Engineer: How can a small helical binder grip a site that mixes greasy side chains with polar loops and both kinds of charge? The target is a PTS EIIA type-2 domain-containing protein from Enterocloster clostridioformis.

Target sequence: MKQIRKKKMRRIAAKTELSAYQLFHSSLVYHFPERTHKRELISFLCARLEEAGYVTEDYEQTVLDREETTSTVLELGVAIPHGAAFCVCHPVIAAAILEEPVDWGRDRRVDRIFLLALNLDERLKAKGQIIRFYSAIVTLLDDEEAYEEFRRLKGQEEIADYLNSMVKGDRKV

Starting 76-residue minibinder: MSEVEEDVEYLKELFKEAEKDSSFEEELVEAFYELLKSAPSPSSREKLIDVSREHGTKLNKEVKVKLIEVYIDVHQ

Analyst: It has to cover nonpolar surface without stranding polar groups. All structures and binding effects here are predicted; none is measured. The binder's helix 3 faces target T70 and R106, while helix 4 and its tail run from target D142 past Y134 and H82 to R66. Each candidate is compared with the template, the best design so far.

Engineer: True or false: E46->K with Y71->L weakens binding.

Analyst: True, predicted binding falls sharply, with no reliable pose. E46 in helix 3 pairs with target R106, which lysine would probably repel. Leucine in helix 4 cannot make Y71's hydrogen bond to the target's S71 backbone. Either could be responsible.

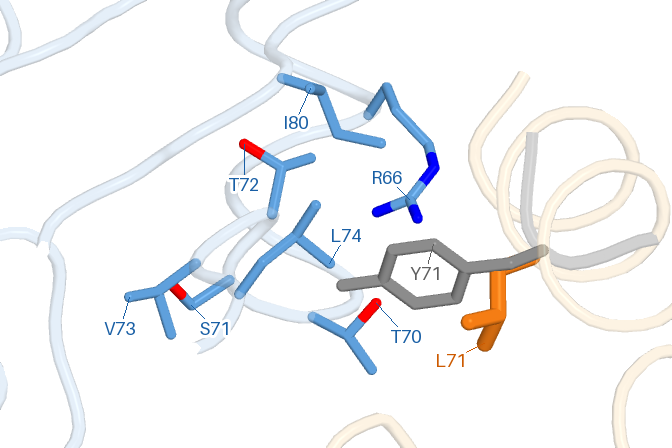
Y71->L overlaid on the template's pose near target S71, T72 and I80, with the old side chain gray, the new orange and target residues blue. Only one of the repeated predictions is pictured each time, with dashes for its possible hydrogen bonds; the text counts only contacts that most of the models share.

Engineer: Does K61->P with E69->D, both in helix 4, gain or lose affinity?

Analyst: Neither; predicted affinity is conserved, and the template stays. Proline gives up K61's hydrogen bonds to target S135, T139 and V173. D69 stays against target Y134 and adds a salt bridge to K127, which may compensate.

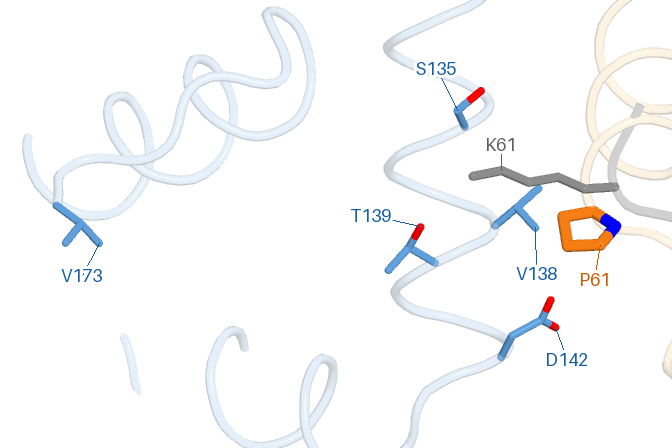
K61->P beside target S135, V138 and T139.

Engineer: How does P42->K with R45->Q, in helix 3, bind?

Analyst: Much like the template in the model, so neither is kept. K42 rests on target T69, which proline only grazes, and Q45 takes over arginine's contact with target T70. That contact seems not to need a charge.

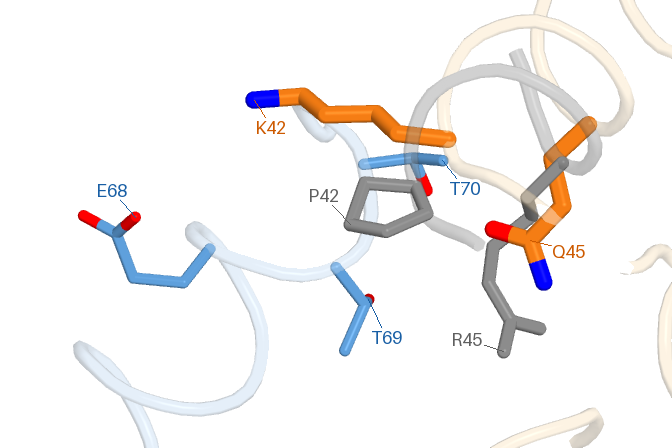
P42->K and R45->Q beside target T69 and T70.

Engineer: Characterise the outcome of E46->K, R53->H and Y71->F.

Analyst: Severely impaired predicted binding, and no dependable pose. Lysine again removes the salt bridge to target R106. Histidine may not reach the target's V73 backbone as R53 does from helix 3, and phenylalanine lacks Y71's hydroxyl.

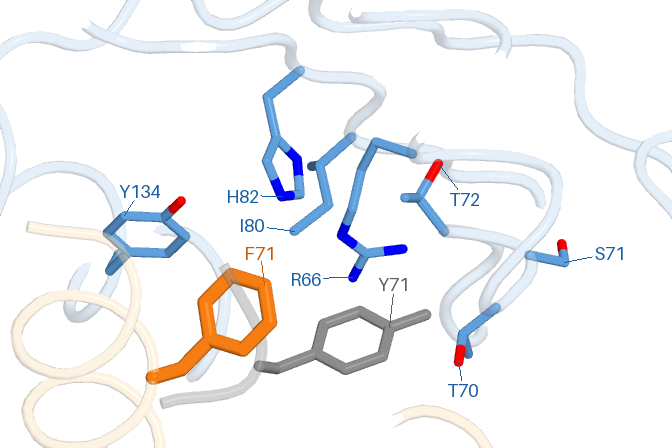
Y71->F near target S71, T72 and I80.

Engineer: True or false: K61->S with E69->L weakens binding.

Analyst: True, greatly, in a prediction that settles on no pose. Serine is probably too short for K61's hydrogen bonds, but proline loses those too. The difference may be that leucine, unlike D69, cannot pair with target K127.

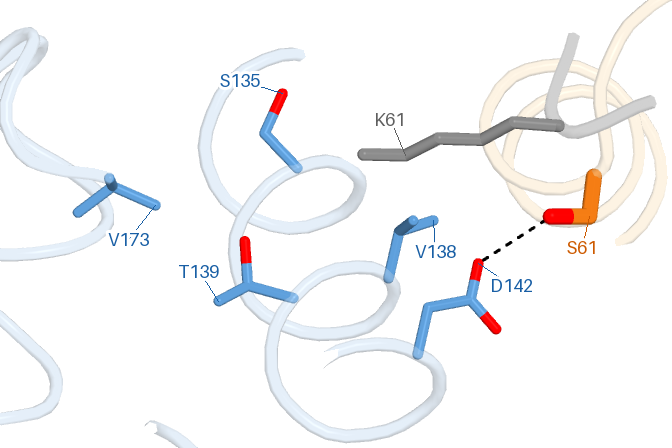
K61->S near target S135, T139 and V173.

Engineer: Does R45->Y, K64->R and H75->Y gain or lose affinity?

Analyst: It gains predicted affinity and becomes the template. Y45 covers target T69 as well as T70. R64 in helix 4 keeps the salt bridge to target D142, and Y75 in the tail still lies against target R66, now also hydrogen-bonded by binder Y71. Broader packing may help, though no single replacement earns the credit.

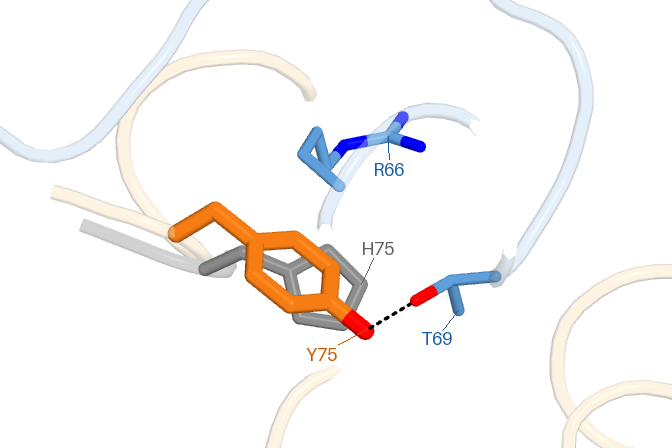
H75->Y beside target R66 and T69.

Engineer: How does Y45->F, K61->M and Y71->F bind?

Analyst: Far more weakly, the model says, with no trustworthy pose. All three strip polar groups, including those linking K61 to target S135 and T139, and Y71 to target R66 and S71. Losing both sets of hydrogen bonds may be too much.

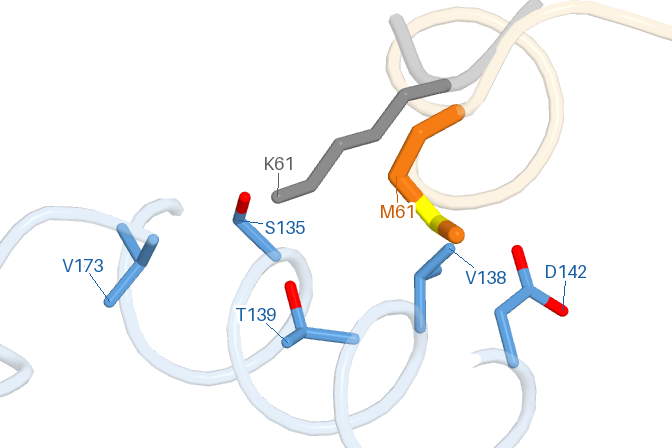
K61->M overlaid on the template's pose near target S135, V138 and T139.

Engineer: Characterise V65->H, I72->M and Q76->M.

Analyst: Heavily impaired predicted binding, without a credible pose. In helix 4, V65 sits against target Y134 and S135, and I72 among target I80, H82, L116 and Y134; the terminal Q76 touches target A85. Larger side chains at 65 and 72 may crowd these spots.

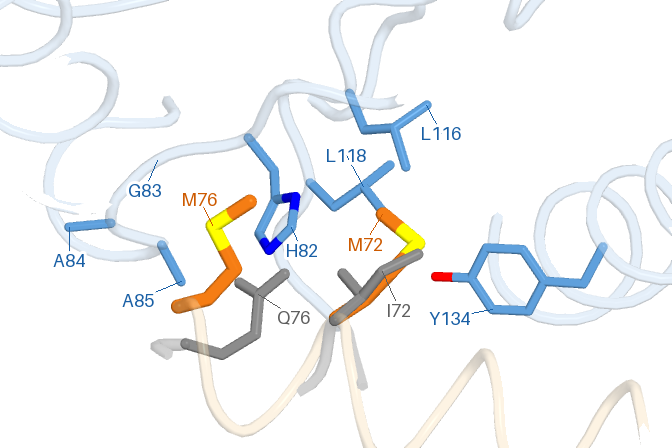
I72->M and Q76->M overlaid on the template's pose near target H82, A85 and L116.

Engineer: True or false: Y71->N with I72->V weakens binding.

Analyst: False, predicted binding strengthens, and both enter the template. N71 keeps the hydrogen bond to target R66 but drops the one to S71. V72 retains target H82, L116 and Y134. Both let go of target I80, so smaller residues may let the helix seat more comfortably.

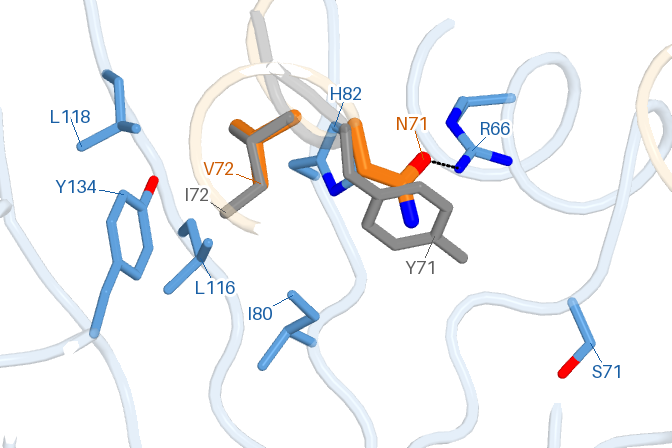
Y71->N and I72->V near target R66, H82, L116 and Y134.

Engineer: Does E46->L with Q76->P gain or lose affinity?

Analyst: It loses predicted affinity. Leucine only brushes target R106 and cannot form the salt bridge. Proline trades Q76's hydrogen bond to the target's A85 backbone for packing on R66 and T69, apparently too little in return.

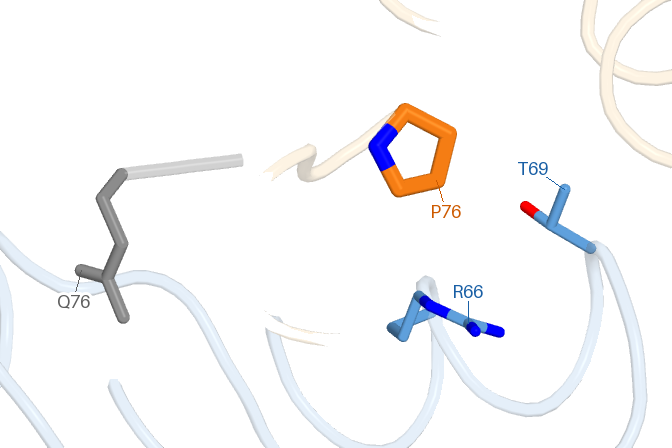
Q76->P near target R66 and T69, with the old binder overlaid on the new pose.

Engineer: How does R64->W, V72->M and Y75->E bind?

Analyst: Much more weakly, by prediction. W64 keeps target V138 but forfeits the D142 salt bridge, and M72 loses target L116 and Y134. E75 pairs with target R66, but binder N71's hydrogen bond to that arginine disappears. The new ion pair does not seem to cover the losses.

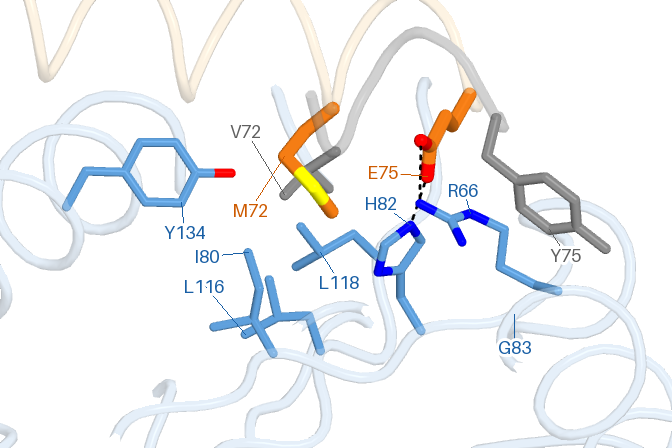
V72->M and Y75->E near target R66, H82, L116 and Y134.

Engineer: Characterise I49->V with Y75->L.

Analyst: Improved predicted binding, making this the template. L75 lies on target R66 and T69, giving up tyrosine's contacts with target T62, H82 and G83. V49 in helix 3 just grazes target T70, while binder Y45 and E46 pick up packing on T69 and T70. Helix 3 may fit more closely.

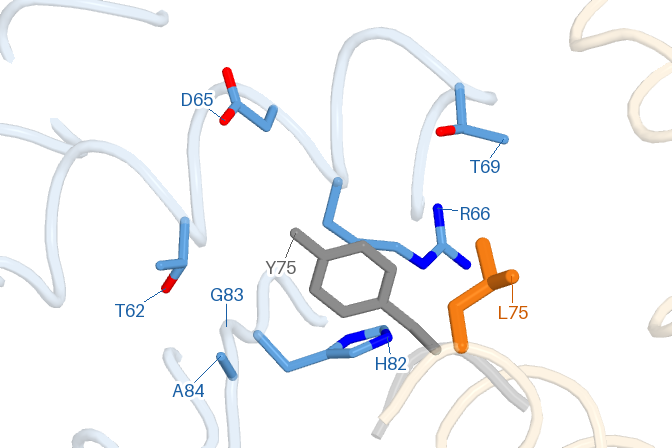
Y75->L near target R66, T69 and H82.

Engineer: True or false: E46->R with R64->K weakens binding.

Analyst: True, by a wide predicted margin. K64 preserves the contacts with target V138 and D142. R46 hydrogen-bonds to the target's T69 backbone but loses the R106 salt bridge, making charge reversal the likelier cause.

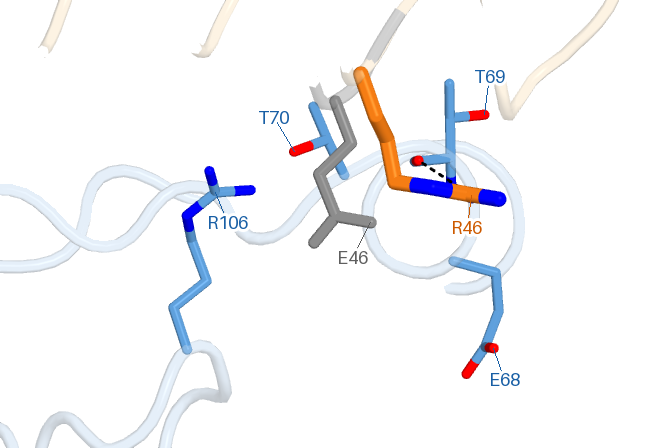
E46->R near target T69, T70 and R106.

Engineer: Does N71->F with V72->I gain or lose affinity?

Analyst: It loses a great deal of predicted affinity. F71 packs against target T72, L74 and I80, and I72 regains I80, but N71's hydrogen bonds to target R66 vanish. Extra nonpolar contact seems a poor substitute.

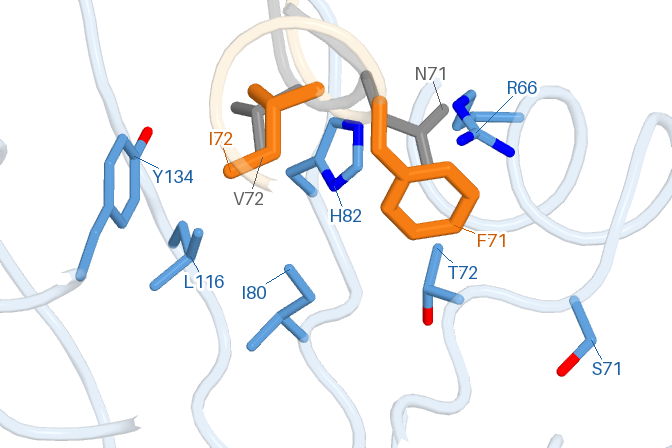
N71->F and V72->I near target R66, T72 and I80.

Engineer: How does R53->H with K61->R bind?

Analyst: Far more weakly in the model. H53 exchanges a hydrogen bond to the target's S71 backbone for one to R108, and touches L74 and E75. R61 keeps target S135 and T139 but loses V173. These shifts don't readily explain so large a drop.

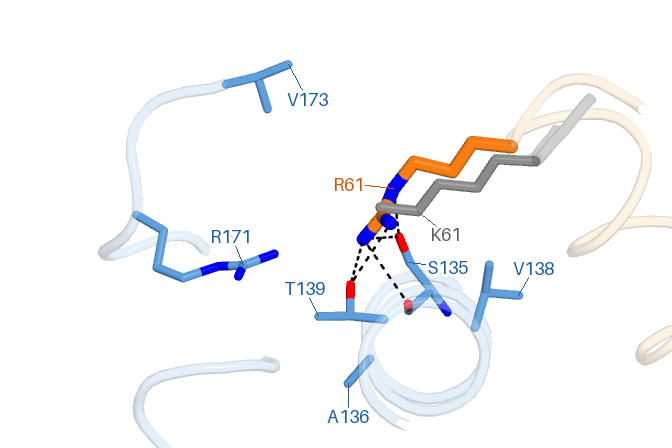
K61->R near target S135, T139 and V173.

Engineer: Characterise D50->Q, I68->W and N71->W.

Analyst: Strongly impaired predicted binding. Q50 in helix 3 reduces a salt bridge with target R106 to a hydrogen bond. W68 in helix 4 leaves target Y134 for L74, I137, V138 and L141, and W71 abandons target R66 for T72, I80 and H82. The rings may displace the helix, since binder V72 also loses target L116.

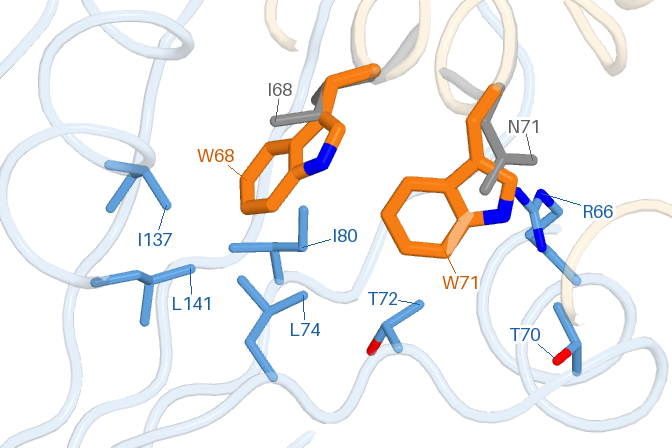
I68->W and N71->W near target R66, I80, I137 and L141, with the old binder overlaid on the new pose.

Engineer: True or false: V72->Y with Q76->Y weakens binding.

Analyst: True, predicted binding drops steeply and no convincing pose emerges. Tyrosine probably overfills valine's space among target H82, L116 and Y134, though replacing Q76 beside target A85 could contribute.

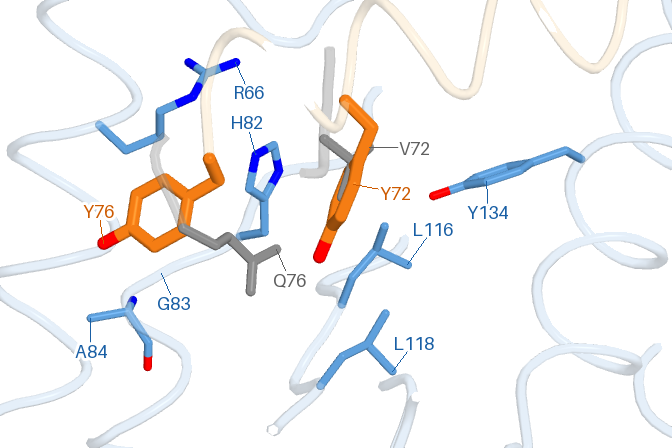
V72->Y and Q76->Y near target H82, L116 and Y134.

Engineer: Which design comes out best, and what does this target want?

Analyst: The best carries R45->Y, I49->V, K64->R, Y71->N, I72->V and H75->L. It is predicted to bind far better than the start, with a confidently modelled interface.

Final sequence: MSEVEEDVEYLKELFKEAEKDSSFEEELVEAFYELLKSAPSPSSYEKLVDVSREHGTKLNKEVRVKLIEVNVDVLQ

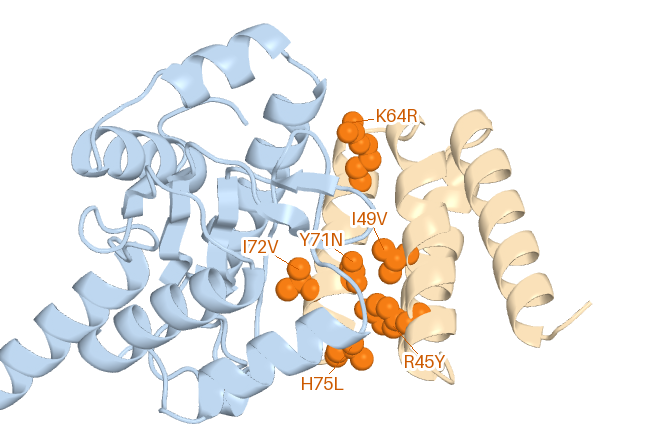
The whole final complex, with the target pale blue, the binder pale orange and side chains that differ from the start as orange spheres.

Analyst: With the caveat that every replacement comes in company, the predictions favor acids at binder 46 and 50 facing target R106, and a positive residue at 64 facing target D142. They favor a small hydrogen-bonding residue at 71 for target R66, and compact aliphatic side chains at 65, 68 and 72 around target Y134. Y45 and L75 suit the surface around target T69. R53 and K61 are reasonable to keep, although one candidate tolerates losing K61.

The predictions argue against positive charge at 46, side chains without hydrogen-bonding reach to R66 at 71, and long or bulky residues against Y134.